Round-by-round mutation of a nanobody against a bacterial 7-cyano-7-deazaguanine reductase

The target is NADPH-dependent 7-cyano-7-deazaguanine reductase from Bacteria, and the binder is a nanobody. Every structure and every outcome below comes from a computer model rather than a measurement, so experiments could disagree. Residues are numbered sequentially along each chain, which differs from the usual antibody schemes.

Target sequence: MSDTASFRDTLEVFENPAPTRNFTIEHHCPEFTSVCPKTGQPDYGTIVFTYVPDRVCVELKSLKMYLQKFRNEGIFYEQVTNRILDDFVAVVQPRKVTVESKWTPRGGLNSNIIVTYPDEA

Starting binder sequence: QVQLVESGGGLVQAGGSLRLSCGASGTSLSSFSAGWYRQASGKQRELVASISSKGITDYADSVKGRFTISRDNAKNTVYLQMNSLKPEDTAVYYCKATDLRKYRGYFYWGQGTQVTVSS

Co-folded model of the target and the binder:
């Protein structure tokens, strides 16, 4: 029931300064929060982006603002992690990217969700 | 309605030369960045030459000194001059153009042109 389709419009990019080199960029985003759709309580986590840029790199202030848009969204861990991957790929078009979400423990369980583009079999 | 069309591919003997062209319609390429990518059969697509939005060129190590990327704004065309060709240069060559406006990237690909280098 959330309308998150426009969240990707928040993401900004700048030109990759070394496009003939395959270098890896890693962004650790430790202040991520969303809302558990079942309980209505906040979920806390870290989002890690690991990517090889093609022609553009993501702009960091815009990435922070993009992630903050989820703070009041009722969304499962699996849903938000896959959505973040899809939005990042659509805007940045990296050669490859892994998005990992690392969630604080609940009820003795902690969860990590890892999604990768390209989606290799 | 932006379209990129590559041309100039073909069969050439090792040591020979080809010039690839990437013509644009529906937009001007004068302020875009552009790149030539190649994909050999069964391999990943790789960037071999690029020209930045400010005209700065860069090359993959495998083609430095043999390939030259250039842009002719009057013809709205990006070129790849390929000299001293080797059988390892055999691939489908693709042109990619990137328009960076208001911190948004708009990306355009051509359909590819085959280059085959015989020994």

The site poses a mixed chemical problem. Acidic residues (Asp9, Glu12, Glu15, Asp54) lie close to a basic one (Arg55), and between them run nonpolar side chains (Leu11, Val13, Phe14, Val56, Val91, Val92). A binder has to match charges and fill greasy surface within a small area. In the starting model, the binder's Lys96 forms a salt bridge with target Asp54, and its Arg104 forms one with Asp9. Binder Leu100 and Phe107 cover nonpolar surface, while Ser33, Ala34 and Ser53 supply hydrogen bonds. In each round, mutations are made to the best design so far, called the template.

Round 1 tests Ser53Lys in CDR2. Ser53 hydrogen-bonds to target Glu15 through both its backbone and its side chain. The binder with Ser53Lys is predicted to be a weaker hit than the template, which stays as it was. Lys53 settles into no lasting contact with the target. The loss of both hydrogen bonds probably accounts for the drop, even though lysine's charge is opposite to that of Glu15.

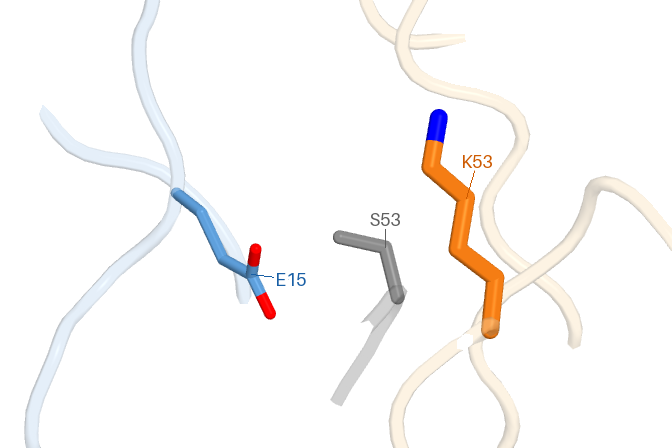
Close-up of Ser53Lys, with the old side chain in gray, the new one in orange and target residue Glu15 in blue. The close-ups each come from a single predicted structure, whose polar contacts are dashed; the discussion ignores those that don't recur across predictions.

Round 2 combines Ser33Arg+Lys96His+Thr98Lys. Ser33 hydrogen-bonds to target Arg55, Lys96 pairs with Asp54 and lies against Arg55, and Thr98 makes slight contact with Arg55 and Val56. With the three mutations in place, computed affinity for the target worsens sharply, and the template is kept. The model gives no reliable placement, so there are no new contacts to read. Two added positive charges near Arg55 may repel it, but the three changes cannot be separated.

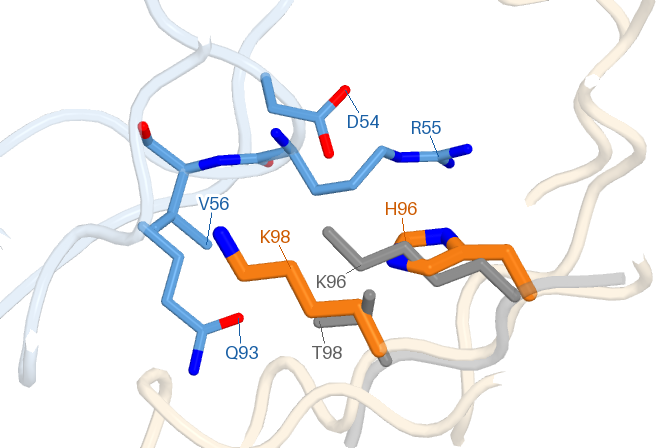
Close-up of Thr98Lys and Lys96His, laid onto the earlier design's pose, with target residues Asp54, Arg55, Val56 and Gln93.

Round 3 combines Asp58Asn+Gly105Ser+Phe107Ile. Asp58 hydrogen-bonds to target Thr20 and rests against it, Gly105 grazes Val13, and Phe107 covers Val56 and Gln93. Relative to the template, predicted binding deteriorates greatly, and the template is unchanged. The model does not settle on a trustworthy pose. Isoleucine is smaller than phenylalanine and has no aromatic ring, so poorer coverage at 107 is one possible cause, though the round does not isolate it.

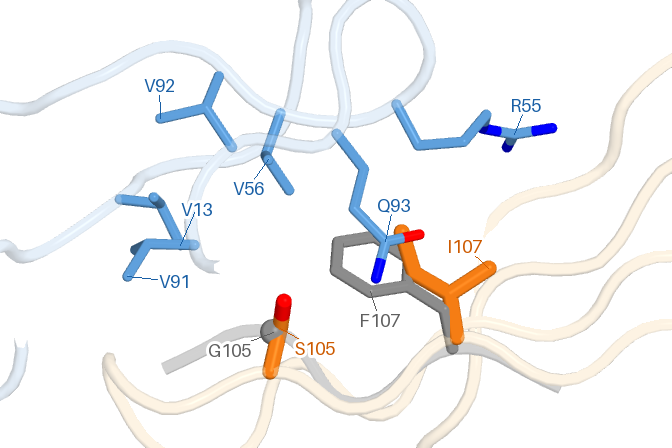
Close-up of Phe107Ile and Gly105Ser, laid onto the earlier design's pose, with target residues Val13, Arg55, Val56, Val91, Val92 and Gln93.

Round 4 combines Ser53Lys+Tyr103Val+Arg104Leu. Ser53 holds Glu15 as before, Tyr103 lies against target Glu12 and shares a backbone-to-backbone hydrogen bond with Val13, and Arg104 forms the salt bridge with Asp9. Modelled affinity decreases by a large margin relative to the template, which again stays. No dependable pose emerges. Ser53Lys alone cost less in round 1, so the other two mutations probably add to the damage; leucine, for one, has no charge to offer Asp9.

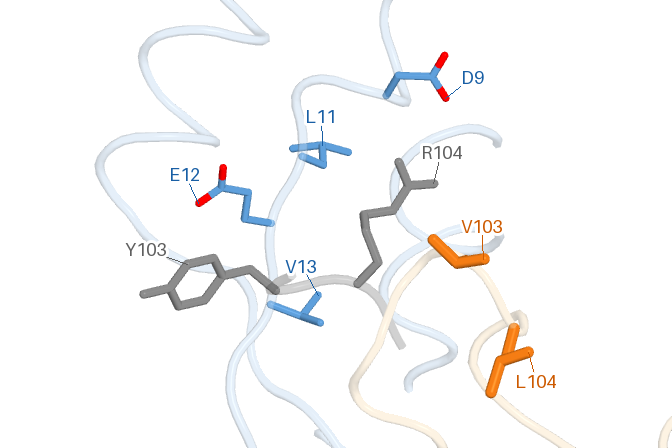
Close-up of Tyr103Val and Arg104Leu, laid onto the earlier design's pose, with target residues Asp9, Leu11, Glu12 and Val13.

Round 5 combines Ser53Asp+Arg104Lys+Gly105Ala, at positions that touch Glu15, Asp9 and Val13 respectively. The triple mutant is predicted to be a hit comparable to the template, and it is not carried forward. Asp53 has no steady contact. The Lys104 side chain hydrogen-bonds to the backbone of target Asp9 and Leu11, Ala105 lightly meets Val13 and Val56, and Phe107 gains Val92. Against that, Ala34 loses its backbone hydrogen bond to Arg55, and Leu100 loses Val13 and Phe14. Lysine keeps a positive charge beside Asp9, which may help to balance the losses.

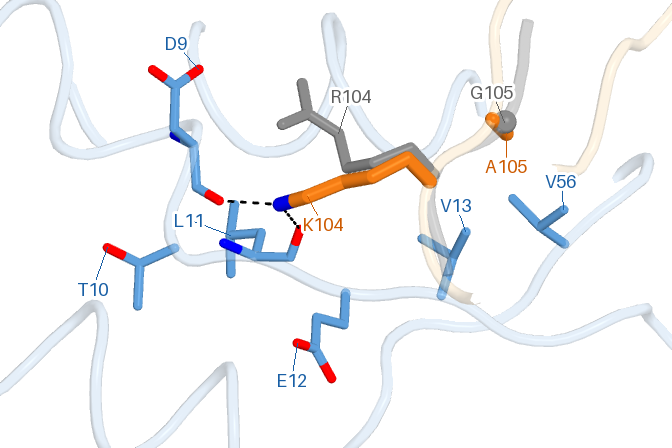
Close-up of Arg104Lys and Gly105Ala, with target residues Asp9, Thr10, Leu11, Glu12, Val13 and Val56.

Round 6 combines Lys54Glu+Thr98Leu+Arg104Lys. Lys54 has no steady contact with the target, Thr98 slightly touches Arg55 and Val56, and Arg104 pairs with Asp9. Computed affinity for the target is maintained, and the template remains in place. Glu54 is as idle as the lysine was, Leu98 rests on Val56, and Lys104 again bonds to the backbone of Asp9 and Leu11. Lys96 no longer lies against Arg55. As in round 5, the retained positive charge at 104 is a likely reason that little changes.

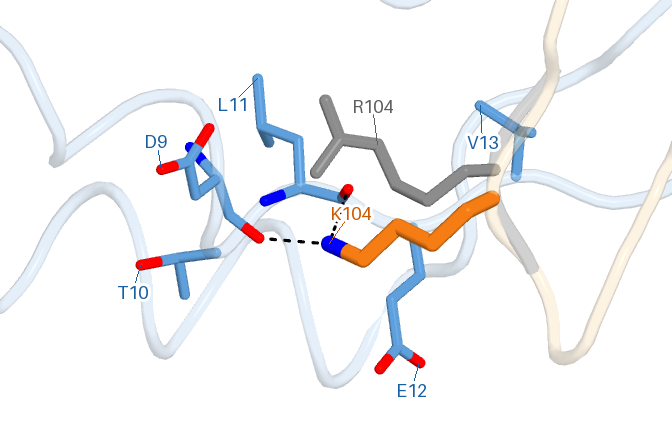
Close-up of Arg104Lys, with target residues Asp9, Thr10, Leu11, Glu12 and Val13.

Round 7 combines Ile56Thr+Lys102Gly+Tyr103Gly. Neither Ile56 nor Lys102 has a steady target contact, while Tyr103 touches Glu12 and shares the backbone hydrogen bond with Val13. Relative to the template, predicted binding improves, and this triple mutant becomes the new template. Gly103 keeps the bond to Val13 but gives up Glu12, and Leu100 loses Val13 and Phe14. The visible contacts shrink, so they do not explain the gain, and no single mutation can be credited.

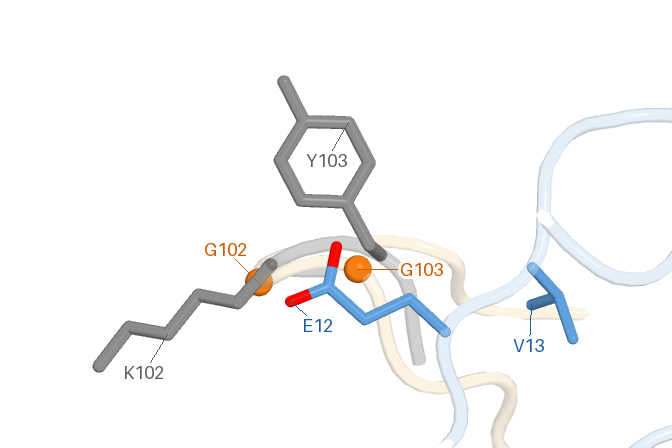
Close-up of Tyr103Gly and Lys102Gly, with target residues Glu12 and Val13.

Round 8 tests Gly105Ala alone. Gly105 only grazes target Val13. Modelled affinity decreases greatly relative to the template, which is retained. The binder now sits elsewhere on the target: Ala105 lies against Val35 and Asn72 and shares a backbone-to-backbone hydrogen bond with Asn72. The drop accompanies this change of site. Why one added methyl group should cause it is unclear, since the same mutation was tolerated in company in round 5.

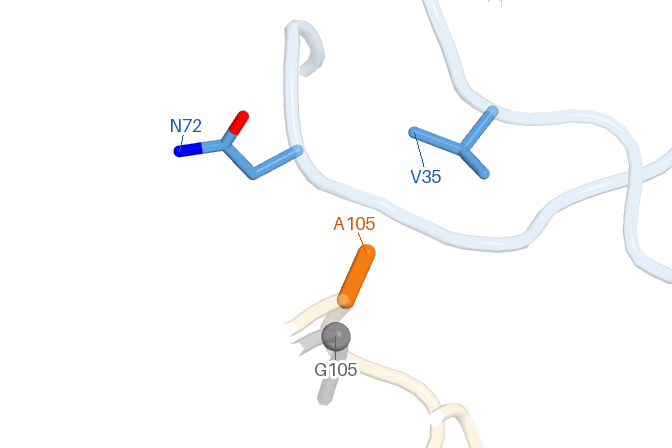
Close-up of Gly105Ala, with the old binder laid onto the new pose and target residues Val35 and Asn72.

Round 9 tests Ser52Ala in CDR2, where the serine makes only slight contact with target Glu15. The binder with Ser52Ala is predicted to be a hit comparable to the template, which is not replaced. Ala52 makes the same slight contact. The serine's hydroxyl forms no hydrogen bond to the target here, so removing it probably costs little.

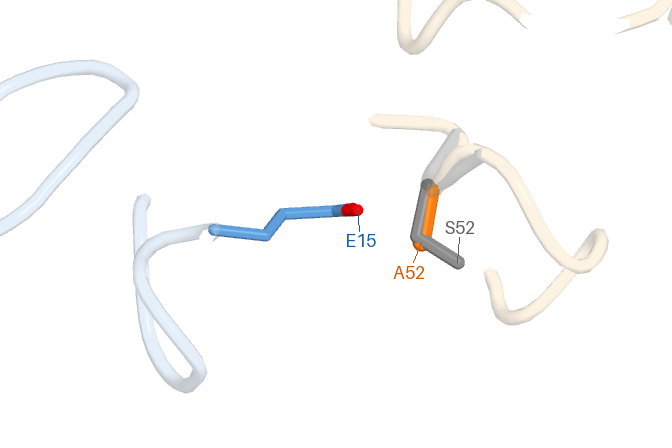
Close-up of Ser52Ala, with target residue Glu15.

Round 10 combines Ser53Tyr+Leu100Asn+Gly103Phe. Ser53 has its paired hydrogen bonds to Glu15, Leu100 lies on target Glu15 and Val56, and Gly103 holds the backbone of Val13. Computed affinity for the target worsens severely, and the template stands. The new side chains cannot be placed with confidence. Asparagine is polar where leucine covered Val56, which may contribute, but the three mutations are not separated.

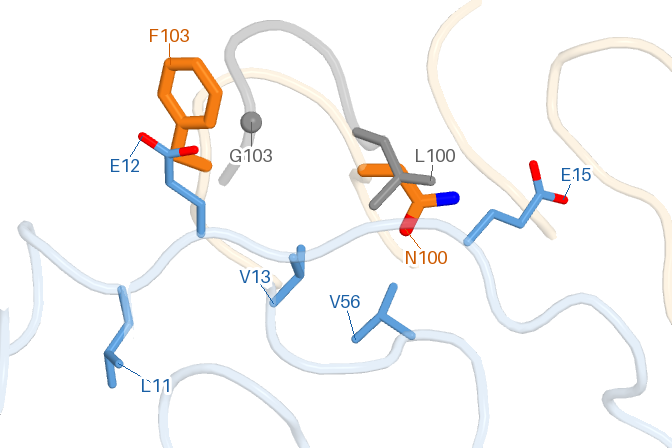
Close-up of Leu100Asn and Gly103Phe, with target residues Leu11, Glu12, Val13, Glu15 and Val56.

Round 11 tests Ser50Met. In this template Ser50 hydrogen-bonds to target Arg55. Relative to the template, predicted binding deteriorates greatly, so serine stays at 50. No believable pose is returned. Methionine is bulkier and nonpolar, and it is a poor substitute for a hydroxyl that bonds to a charged arginine; that is the likeliest reason.

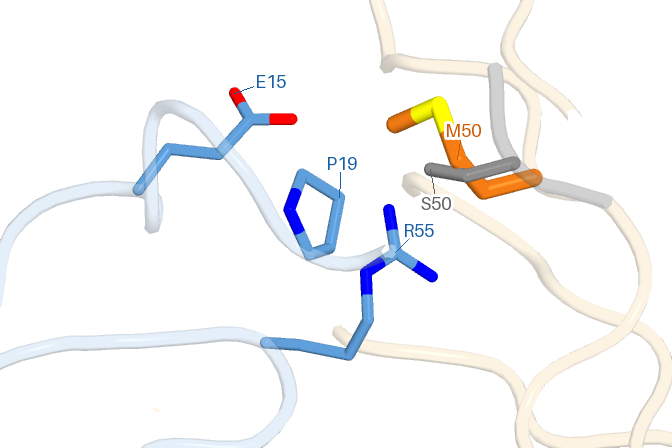
Close-up of Ser50Met, with target residues Glu15, Pro19 and Arg55.

Round 12 combines Ile51Leu+Ser52Arg+Phe107Leu. Ile51 brushes target Arg55, Ser52 brushes Glu15, and Phe107 covers Val56 and Gln93. Modelled affinity decreases by a wide margin relative to the template, which is kept. Leu51 behaves like the isoleucine. Arg52 lies on Glu15, and its side chain hydrogen-bonds to the backbone of Pro17. Leu107 touches Arg55 and Gln93 but not Val56. Ser33 bonds to Glu15, while Asp58 trades Thr20 for Pro19. These mixed changes do not account for so large a fall, though the lost aromatic ring at 107 may be part of it.

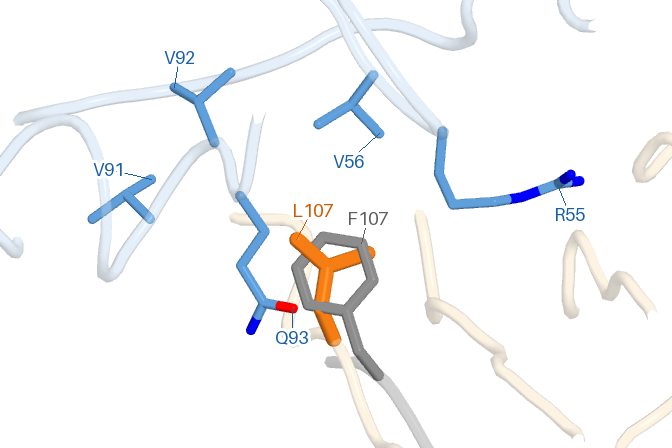
Close-up of Phe107Leu, with target residues Arg55, Val56, Val91, Val92 and Gln93.

Round 13 tests Gly105Gln, at the glycine that grazes Val13. The binder with Gly105Gln is predicted to be a weaker hit than the template, which remains. Gln105 does find partners: it lies on target Val56, and its side chain hydrogen-bonds to the backbone of Val91 and Val92. Elsewhere, Ala34 and Ser50 lose their hydrogen bonds to Arg55, and Ser53 loses its backbone bond to Glu15. The larger side chain probably gains its own contacts at the expense of these.

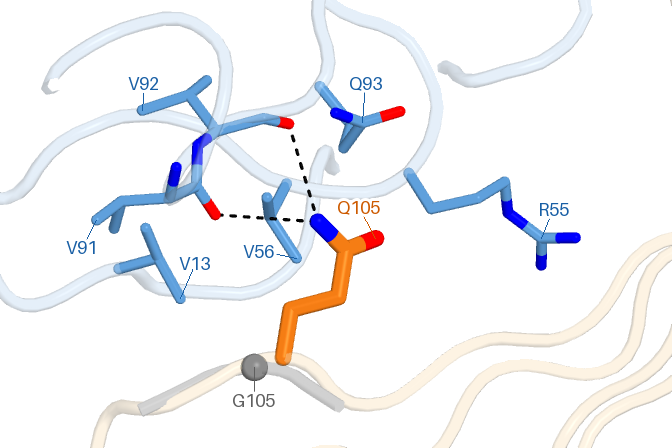
Close-up of Gly105Gln, with target residues Val13, Arg55, Val56, Val91, Val92 and Gln93.

Round 14 tests Gly102Asn in CDR3. Gly102 has no steady contact with the target. Computed affinity for the target improves, and Asn102 is carried into the new template. Asn102 makes no steady contact either, but Leu100 now also reaches target Phe14. That extra nonpolar contact may be part of the benefit, which is therefore indirect.

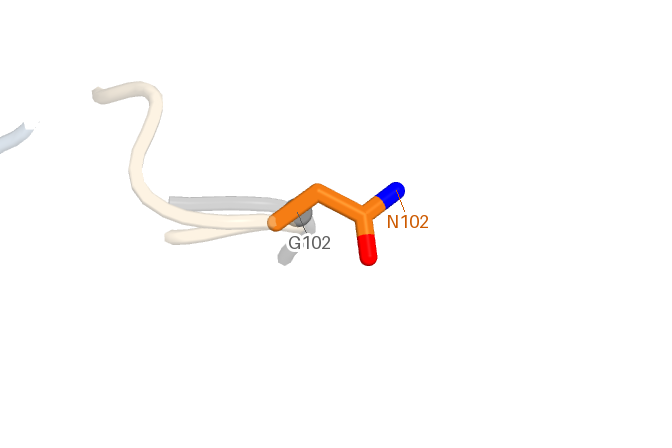
Close-up of Gly102Asn, where no target residue is close enough to be drawn.

Round 15 combines Asp58Ser+Arg104Lys+Gly105Ala. Asp58 hydrogen-bonds to target Thr20 and rests on it, Arg104 pairs with Asp9, and Gly105 grazes Val13. Relative to the template, predicted binding improves, and all three mutations enter the new template. Ser58 still rests on Thr20 without the hydrogen bond, Lys104 bonds to the backbone of Asp9 and Leu11, and Ala105 lightly meets Val13 and Val56. Phe107 loses Val56. Lysine again keeps the positive charge near Asp9, but the contacts do not show which mutation brings the gain.

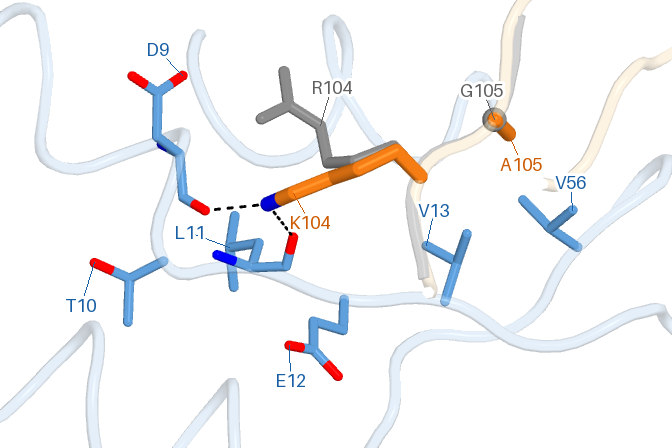
Close-up of Arg104Lys and Gly105Ala, with target residues Asp9, Thr10, Leu11, Glu12, Val13 and Val56.

Round 16 combines Ser33Trp+Gly103Val+Lys104Trp. Ser33 hydrogen-bonds to Arg55, Gly103 to the backbone of Val13, and Lys104 to the backbone of Asp9 and Leu11. Modelled affinity decreases drastically relative to the template, which is unchanged. The model finds no secure pose. Tryptophan at 104 removes the positive charge beside Asp9, a plausible contributor among three untested individually.

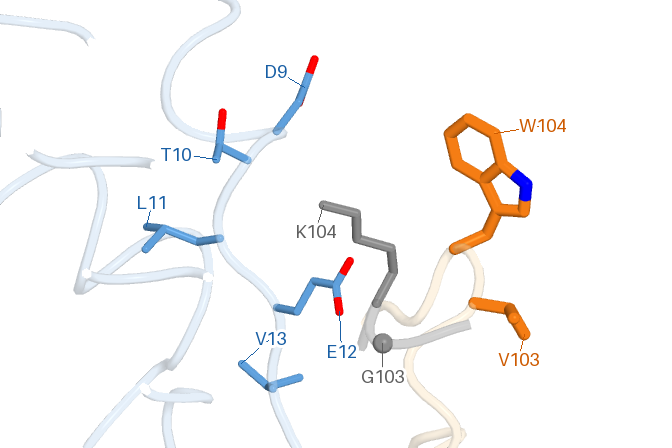
Close-up of Lys104Trp and Gly103Val, laid onto the earlier design's pose, with target residues Asp9, Thr10, Leu11, Glu12 and Val13.

Round 17 combines Ser50Asn+Ser53Thr+Tyr59Ser. Ser50 bonds to Arg55, Ser53 bonds to Glu15, and Tyr59 lightly touches target Thr20. The triple mutant is predicted to be a hit comparable to the template, and it is not adopted. Asn50 keeps the bond to Arg55 and adds Pro19, Thr53 keeps both bonds to Glu15, and Ser59 touches Thr20 as lightly as before. Phe107 gains Arg55. Polar side chains replace polar ones at 50 and 53, which probably explains why binding holds.

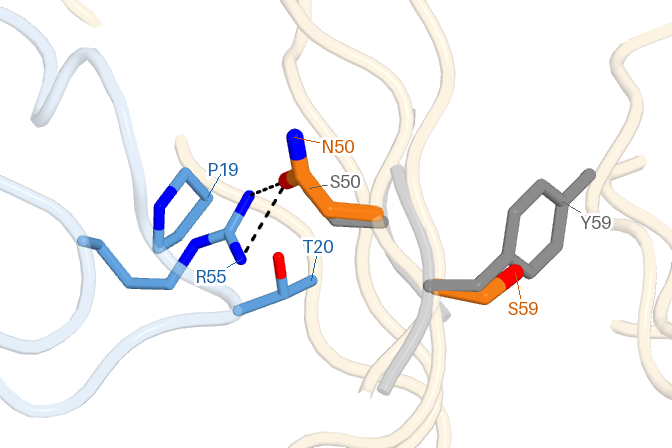
Close-up of Ser50Asn and Tyr59Ser, with target residues Pro19, Thr20 and Arg55.

Round 18 tests Thr98Leu alone. In this template Thr98 lies against target Arg55. Computed affinity for the target worsens, and threonine is kept. Leu98 moves to Val56, which Phe107 also regains. Ala34 and Ser50 lose their hydrogen bonds to Arg55, and Ser53 loses its backbone bond to Glu15. The nonpolar leucine seems to favor Val56 over the charged arginine, and the lost polar contacts probably outweigh the gain.

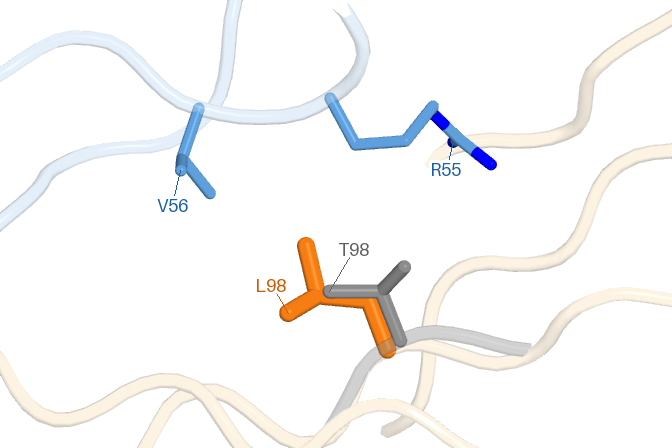
Close-up of Thr98Leu, with target residues Arg55 and Val56.

Round 19 combines Ala34Val+Lys54Glu+Thr98Leu. Ala34 bonds to Arg55 through its backbone, Lys54 is idle, and Thr98 lies against Arg55. Relative to the template, predicted binding deteriorates, and the template is kept. Val34 only skims Arg55, Glu54 is idle, and Leu98 again rests on Val56. Ser33 gains a bond to Glu15, Tyr59 a backbone bond to Thr20, and Phe107 contact with Arg55. Ser50 loses Arg55, Ser53 its backbone bond to Glu15, and Lys96 its contact with Arg55. Thr98Leu alone was already unfavorable, so it probably contributes here.

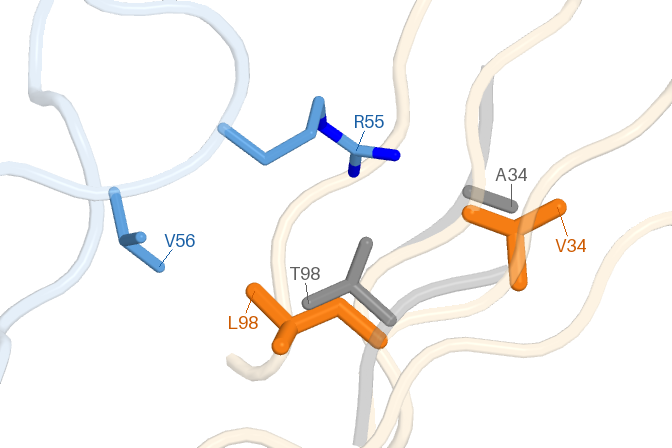
Close-up of Thr98Leu and Ala34Val, with target residues Arg55 and Val56.

The best design overall is the template set in round 15. It differs from the start by Ile56Thr+Asp58Ser+Lys102Asn+Tyr103Gly+Arg104Lys+Gly105Ala, and its predicted binding is far stronger.

Best binder sequence: QVQLVESGGGLVQAGGSLRLSCGASGTSLSSFSAGWYRQASGKQRELVASISSKGTTSYADSVKGRFTISRDNAKNTVYLQMNSLKPEDTAVYYCKATDLRNGKAYFYWGQGTQVTVSS

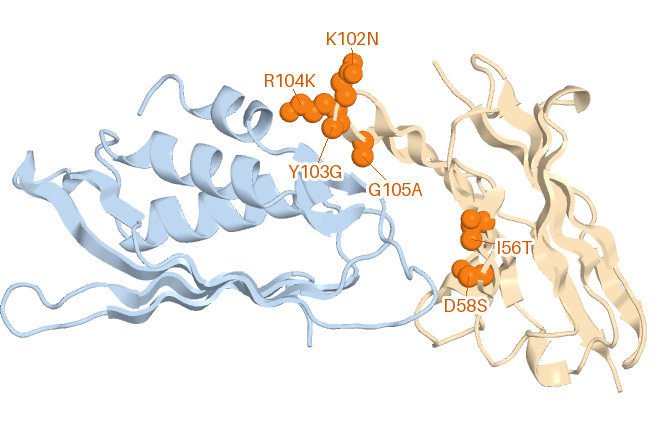
The whole complex of the best design, with the target in pale blue, the binder in pale orange and the side chains that differ from the start as orange spheres.

Taken together, the predictions favor a binder that answers each part of this site in kind. Around target Asp54 and Arg55, they favor lysine at 96 for the acid and small polar side chains at 33 and 50 for the arginine. Methionine at 50 is costly by itself, whereas asparagine is tolerated in combination. Threonine suits 98 in the best design, where leucine alone weakens binding, although leucine was tolerated in a combination on the starting design. Facing Glu15, position 53 favors serine, with threonine a tolerated alternative; lysine there is unfavorable despite its charge.

Near Asp9, position 104 favors a positive side chain, either arginine or lysine; leucine and tryptophan appear only in combinations that fail badly. Leucine at 100 and phenylalanine at 107 cover the nonpolar surface, and the smaller or more polar replacements tried there also fall in poor combinations, so the case for them is suggestive. Glycine at 103 keeps the backbone bond to Val13. Position 105 depends on its surroundings: alanine is harmful alone in one template yet part of a gain in another, and glutamine is unfavorable. Asparagine at 102 helps without touching the target, so residues beside the interface deserve attention too. What the predictions advise against is bulk or lost polarity near Arg55, loss of positive charge near Asp9, and new contacts bought by giving up the hydrogen bonds to Arg55 and Glu15.